Edits to a minibinder against a STAS/SEC14 domain-containing protein

The target is a STAS/SEC14 domain-containing protein from Gammaproteobacteria.

Target sequence: MVHIKLSSRRAIMRVRLIDRLQAGDFSDTVMPAAERLRARHGHIAFLILDVRHFNGWGAVGAFAAQIRFLRHFGRDILRVAVLGPRSWTGAIPAIAALFVSAEVRSFTPAQGIQLRDWIRRS

Starting binder: EPDYDVDYGPTEEGLSAQLEVINEMMKELAKNPDDEELKRQFKRNMRRFLRNFFDRYDGDDDELEEILRKFDRL

Computed backbone of the complex, before any changes:
């Protein structure tokens, strides 16, 4: 399951991954949201992935849908922030690389100021 | 201790089984976040899954190698 919030003025897509991803999460929610930002701005300035509650993929078809997302939007995403627990150092950025080709930085919930500063400087 | 060092191959059934192993490893990493061996095993298993997945469904070697390069650096 996914929850999405957009900042259309700043071309930011916030995606919270909850439990297991399904193929419908991409086709019904993530892809249309990404297209709205790309259609308005020509790019997605930031993708913010909240992986604190992420438990993997529901099926191989969900993983295939993720690769199709990467193919359609990967070059249009300029920066990726991964919000996860402190204990996920090393593994969380590796998972994020499966969603985008852009440079990735990881943040904990306690690092909200550093995340906001990174978004502002960009 | 579960043995995560299994290659299930590029069949549909093999990909499903390997993806379930990956999902279980993520659950274990959430419980044991400082386990460097488990992190290495997770990365190895994800690389193996990616190779098998692209072998079955896509065949674009340049895309696979780009994803693997980024995955290895993180």
């Amino acid at each position: 399951m996914v929850h999405i919030k957009l900042s259309s003025r700043r071309a930011i897509m916030r995606v919270r991954l909850i439990d297991r991803l399904q193929a419908g999460d991409f086709s019904d929610t993530v892809m249309p949201a990404a297209e709205r930002l790309r259609a308005r701005h020509g790019h997605i300035a930031f993708l913010i992935l909240d992986v604190r509650h992420f438990n993997g993929w529901g099926a191989v078809g969900a993983f295939a849908a993720q690769i199709r997302f990467l193919r359609h939007f990967g070059r249009d995403i300029l920066r990726v922030a991964v919000l996860g627990p402190r204990s996920w150092t090393g593994a969380i950025p590796a998972i994020a690389a499966l969603f985008v080709s852009a440079e990735v930085r990881s943040f904990t919930p306690a690092q909200g100021i550093q995340l906001r500063d990174w978004i502002r400087r960009s | 201790e579960p043995d995560y060092d299994v290659d299930y191959g590029p069949t549909e059934e093999g990909l499903s089984a390997q993806l379930e192993v990956i999902n279980e490893m993520m659950k274990e990493l959430a419980k044991n976040p400082d386990d460097e061996e488990l992190k290495r095993q997770f990365k190895r298993n994800m690389r193996r899954f990616l190779r098998n997945f692209f072998d079955r469904y896509d065949g674009d070697d340049d895309e696979l190698e780009e994803i693997l390069r980024k995955f290895d650096r993180l």

All structures and binding outcomes here are computed predictions, not measurements.

Round 1. With D60L and I67L in the binder, predicted affinity for the target holds. L67, in the binder's third helix, lies against target A94, I95 and L98, where isoleucine only grazed L98. Loop residue 60 goes from no steady contact to brushing target R71. The added nonpolar contact brings no clear gain, and the starting design remains the running best.

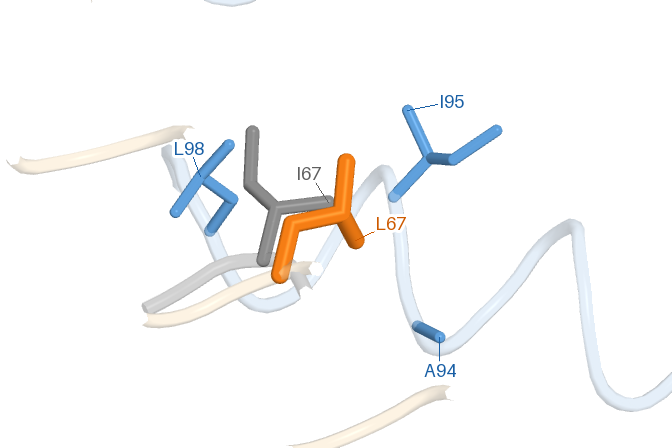
I67L near target A94, I95 and L98, with the old binder laid onto the new pose; in close-ups the old side chain is gray, the new one orange and target residues blue. These views use one predicted model apiece and draw its polar contacts as dashes; some don't hold up in repeat predictions, and the text doesn't count them.

Round 2. Following F53M and K70Y, predicted affinity decreases from that of the running best. F53, in the binder's second helix, covers target V60, F63, A64 and I67, while methionine reaches only V60 and F63. Y70 settles against target A97 and L98, a region the lysine only skimmed. Losing the broad aromatic ring plausibly outweighs that gain, although the edits are not separated. Both are dropped.

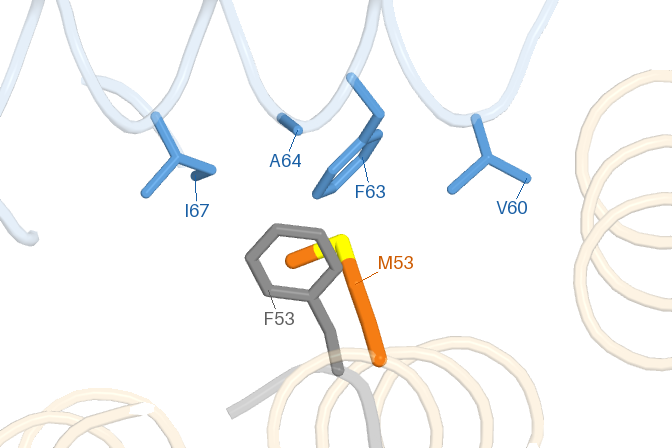
F53M beside target V60, F63, A64 and I67.

Round 3. The S16N and K70R pair is predicted to be neutral for affinity. N16, in the binder's first helix, hydrogen-bonds to the backbone of target V60, a residue that serine hardly reached. R70 stays as peripheral as lysine, grazing target A97 and L98. The new bond may only repay the cost of shedding water. Neither edit is kept.

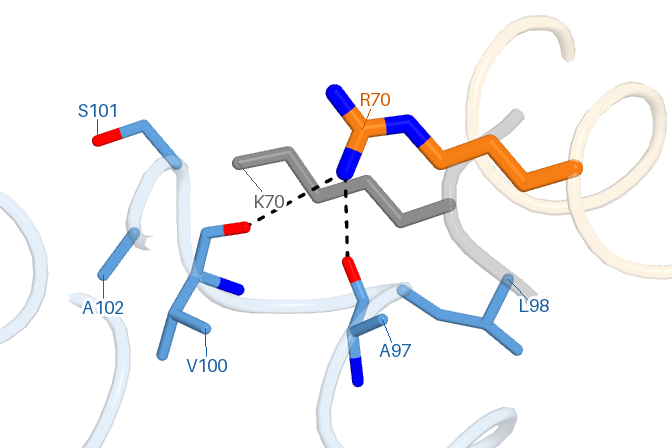
K70R near target A97, L98, V100, S101 and A102.

Round 4. Placed in the running best, I22V, G59D and F71Y appear favorable to predicted binding. Binder residue 22 still brushes target W57, loop residue 59 still has no steady partner, and Y71 rests on target A94 as phenylalanine did. Binder M46 moves from target W57 to F63. These contacts do not explain the gain, and no single edit can be credited. All three are carried forward.

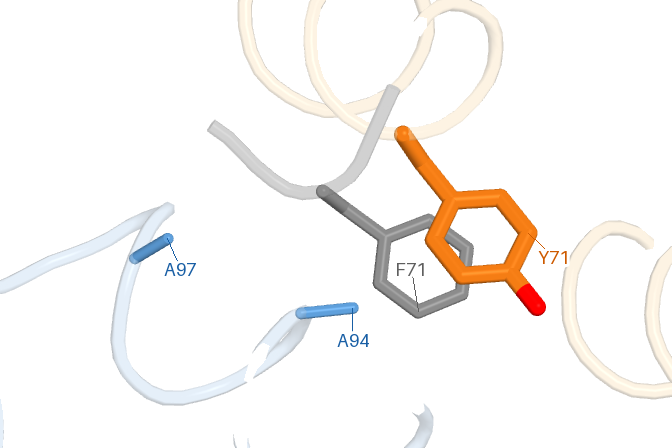
F71Y beside target A94 and A97.

Round 5. Relative to the new running best, L15V and S16I make the modelled interaction neither stronger nor weaker. V15 keeps leucine's contact with target V60, and I16 only skims that residue, as serine did. This end of the first helix seems to tolerate modest changes in size. The running best is unchanged.

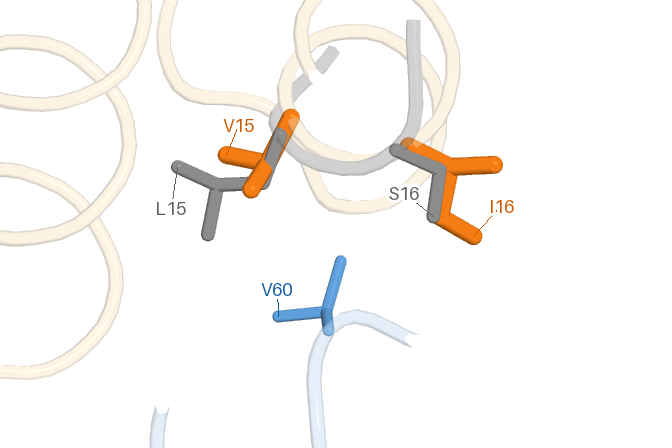
L15V and S16I beside target V60.

Round 6. M26Q and F49R leave the binder's predicted hold on the target much looser. M26, in the first helix, lies against target G56 and W88; glutamine keeps W88 and hydrogen-bonds to target S87 but gives up G56. R49 loses phenylalanine's contact with target F63, and binder L50 also comes away from that ring. Polar side chains probably suit these largely nonpolar surfaces poorly, particularly a charge beside F63. The edits are discarded.

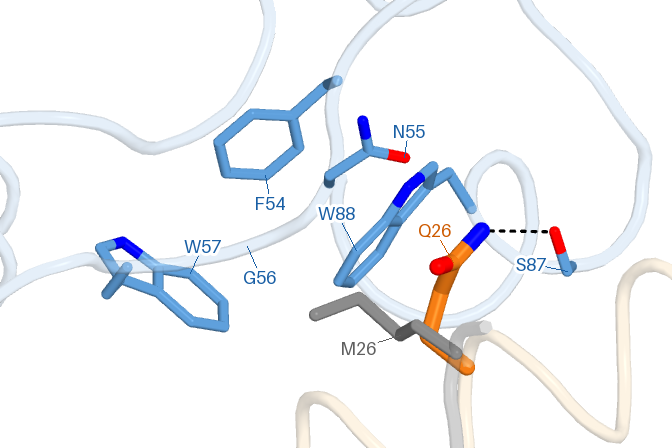
M26Q among target F54, N55, G56, W57, S87 and W88.

Round 7. When E1Q, F53W and F54R enter the binder, predicted affinity falls. Residue 1 has no steady contact in either form, and W53 retains the contacts with target V60, F63 and A64. Binder F54 lies against target I67 and F99, whereas arginine finds no steady partner. The pose shifts, and target R71 exchanges its salt bridges from binder D58 and E63 to D59 and D61. The lost nonpolar contact at 54 is a likely cause, though tryptophan's bulk may contribute. None is retained.

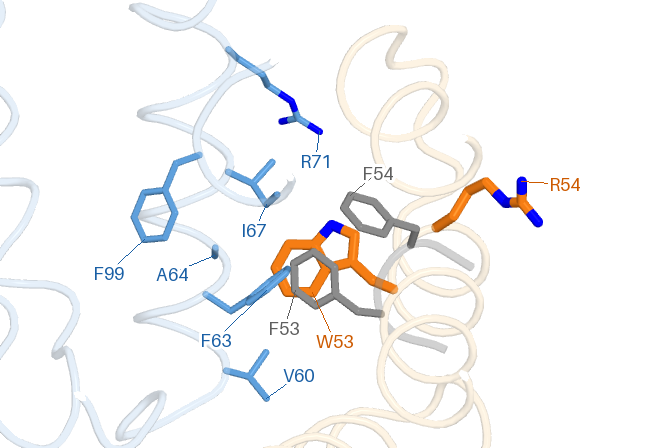
F53W and F54R near target V60, F63, A64, I67, R71 and F99.

Round 8. After L29W and F49I, predicted affinity is maintained. W29, in the first helix, keeps leucine's contact with target T89 and adds A91. I49 still meets target F63, unlike the arginine of round 6, suggesting that a nonpolar side chain can serve here without a ring. The running best stands.

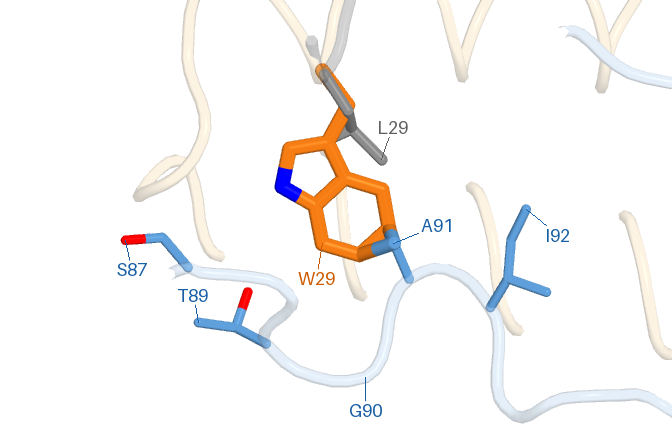
L29W near target S87, T89, G90, A91 and I92.

Round 9. The combination of F49Y, L50D and E63D sharply reduces predicted affinity. The complex cannot be placed reliably, so the new contacts are unknown. In the running best, binder F49 and L50 both touch target F63, and binder E63 forms a salt bridge with target R71. A carboxylate at 50 would be costly to bury against an aromatic ring, but the added hydroxyl at 49 and shorter acid at 63 may share responsibility. The set is dropped.

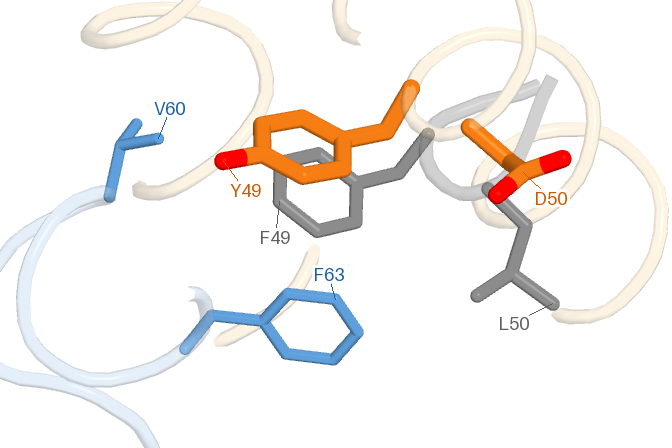
F49Y and L50D near target V60 and F63, with the variant laid onto the earlier design's pose.

Round 10. In the running best, N23M and E63D appear unfavorable to predicted binding. N23, in the first helix, touches target R20 and G56 and hydrogen-bonds to the backbone of target W57. Methionine contacts G56 and W57 but cannot replace that bond. Binder D63 preserves the salt bridge to target R71, so the missing hydrogen bond is the likelier explanation. Neither edit is adopted.

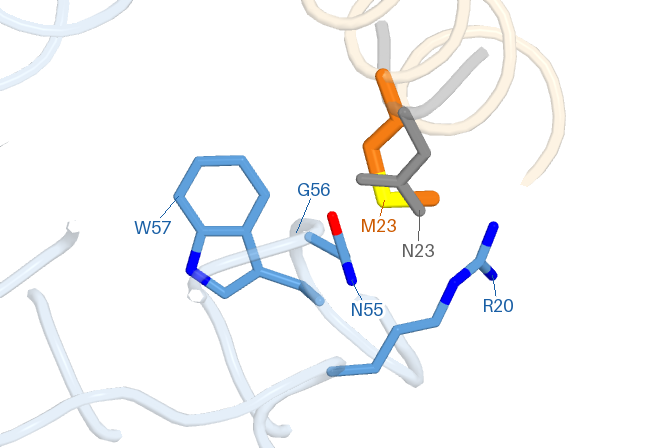
N23M beside target R20, N55, G56 and W57.

Round 11. Compared with the running best, F42Y and E66R make the modelled interaction stronger. Residue 42, in the binder's second helix, moves its contact from target A91 to I92, while residue 66 has no steady partner before or after. The third helix engages differently: binder K70 hydrogen-bonds to the backbone of target A97, and binder Y71 trades target A94 for P93 and L98. This resettling may underlie the gain, but either edit could cause it. Both are carried forward.

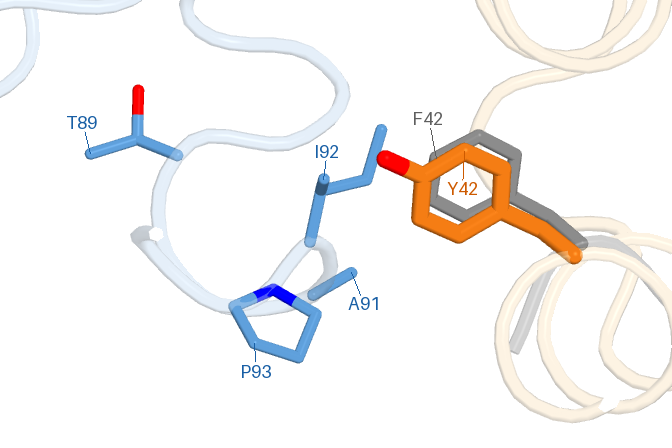
F42Y near target T89, A91, I92 and P93.

Round 12. L19Y, N23Q and E63K leave the predicted hold far looser than that of the new running best. No dependable pose emerges. Beforehand, binder L19 fits against target W57, A59 and V60, binder N23 bonds to the W57 backbone, and binder E63 grazes target R71. Tyrosine may crowd its site, glutamine may be too long for the bond, and lysine could repel R71. All three are discarded.

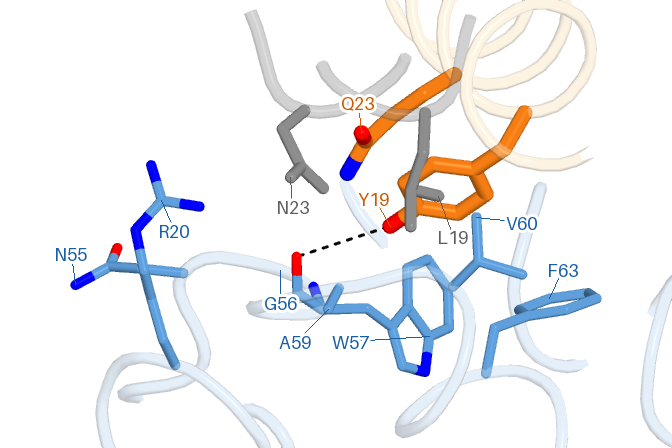
L19Y and N23Q near target R20, N55, G56, W57, A59, V60 and F63.

Round 13. With Y42L and F49I introduced, predicted affinity holds. L42 touches target A91 in place of I92, and I49 again keeps contact with target F63. Tyrosine therefore seems dispensable at 42, which cautions against crediting its hydroxyl for round 11. The running best stays as it is.

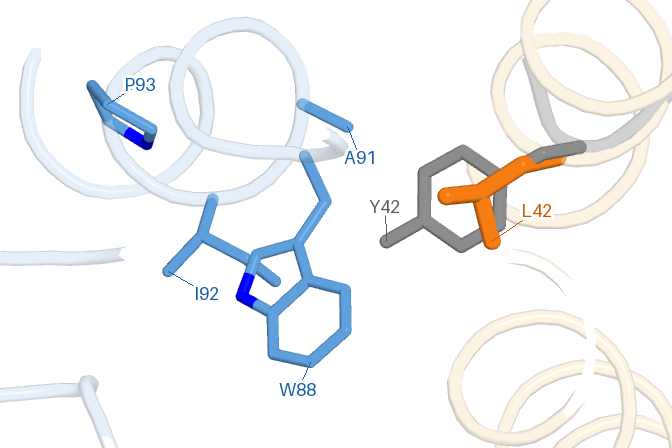
Y42L near target W88, A91, I92 and P93.

Round 14. Following P33N and Y71W, predicted affinity stays level with the running best. Binder loop residue 33 touches target S87 in either form. W71 retains target L98 but loses P93, while binder I67 gains contact with L98. The larger ring seems to redistribute contact without improving it, and neither edit is kept.

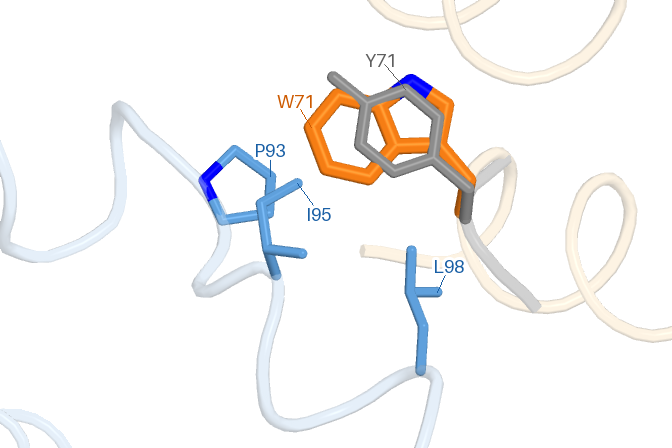
Y71W near target P93, I95 and L98.

Round 15. The L15I and I67F pair reduces predicted affinity. I15 still meets target V60. Binder residue 67 leaves target F99 for A94, I95 and L98, while binder F54 loses F99, Y42 loses I92 and Y71 loses P93. Leucine at 67 reaches the same patch without penalty in round 1, albeit in an earlier design, so the bulkier ring may be displacing its neighbors. L15I is not ruled out, and both edits are dropped.

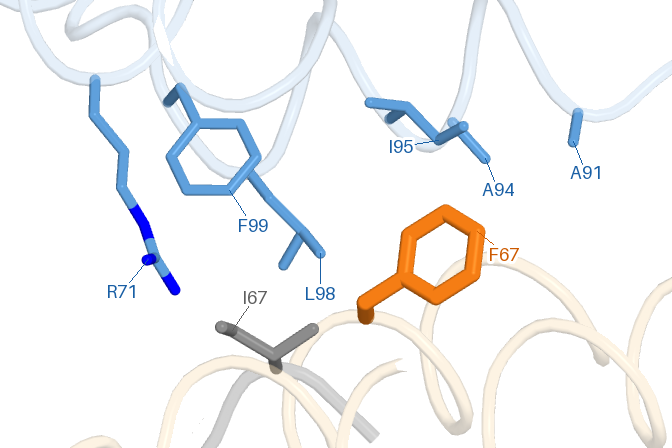
I67F among target R71, A91, A94, I95, L98 and F99.

Round 16. Placed in the running best, L29Y, P33Q and F54Y appear unfavorable to predicted binding. Y29 gives up leucine's contact with target I92 and only brushes S87 and W88, while Q33 adds a hydrogen bond to target S87. Binder Y54 hydrogen-bonds to target R71 but, like the arginine of round 7, leaves target I67 and F99. The new bonds apparently fail to repay the lost nonpolar contacts. None is retained.

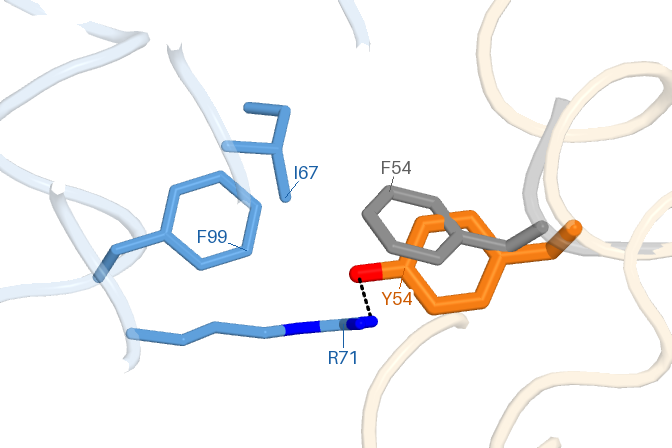
F54Y near target I67, R71 and F99.

The best design overall is that of round 11, carrying I22V, F42Y, G59D, E66R and F71Y. It is predicted to bind far better than the starting design, with a confidently modelled interface.

Final binder: EPDYDVDYGPTEEGLSAQLEVVNEMMKELAKNPDDEELKRQYKRNMRRFLRNFFDRYDDDDDELERILRKYDRL

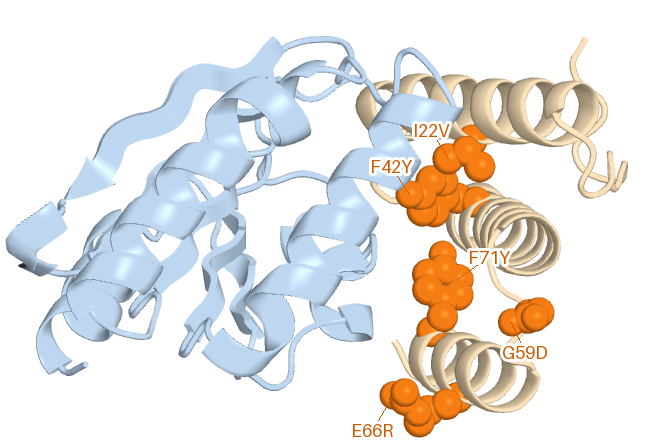
The final complex, with the target pale blue, the binder pale orange and side chains that differ from the start as orange spheres.

The predictions favor a mostly nonpolar interface, although grouped edits make each positional preference an inference. The binder's second helix covers target V60, F63, A64, I67 and F99, with phenylalanine preferred at binder positions 53 and 54, leucine at 50, and phenylalanine or isoleucine at 49. Along the target stretch from F54 to V60, the favored binder residues are leucine at 19, methionine at 26 and asparagine at 23, which bonds to the W57 backbone. Binder E20 and D58 supply acidic partners for target R20 and R71.

The target surface from A91 to L98 is more permissive in these models, accepting tyrosine or leucine at binder position 42 and tyrosine or tryptophan at 71, with an aliphatic side chain favored at 67. The predictions argue against charges at binder positions 49, 50 and 54, extra bulk at 19 or 67, replacing N23, and trading established nonpolar contacts for new hydrogen bonds.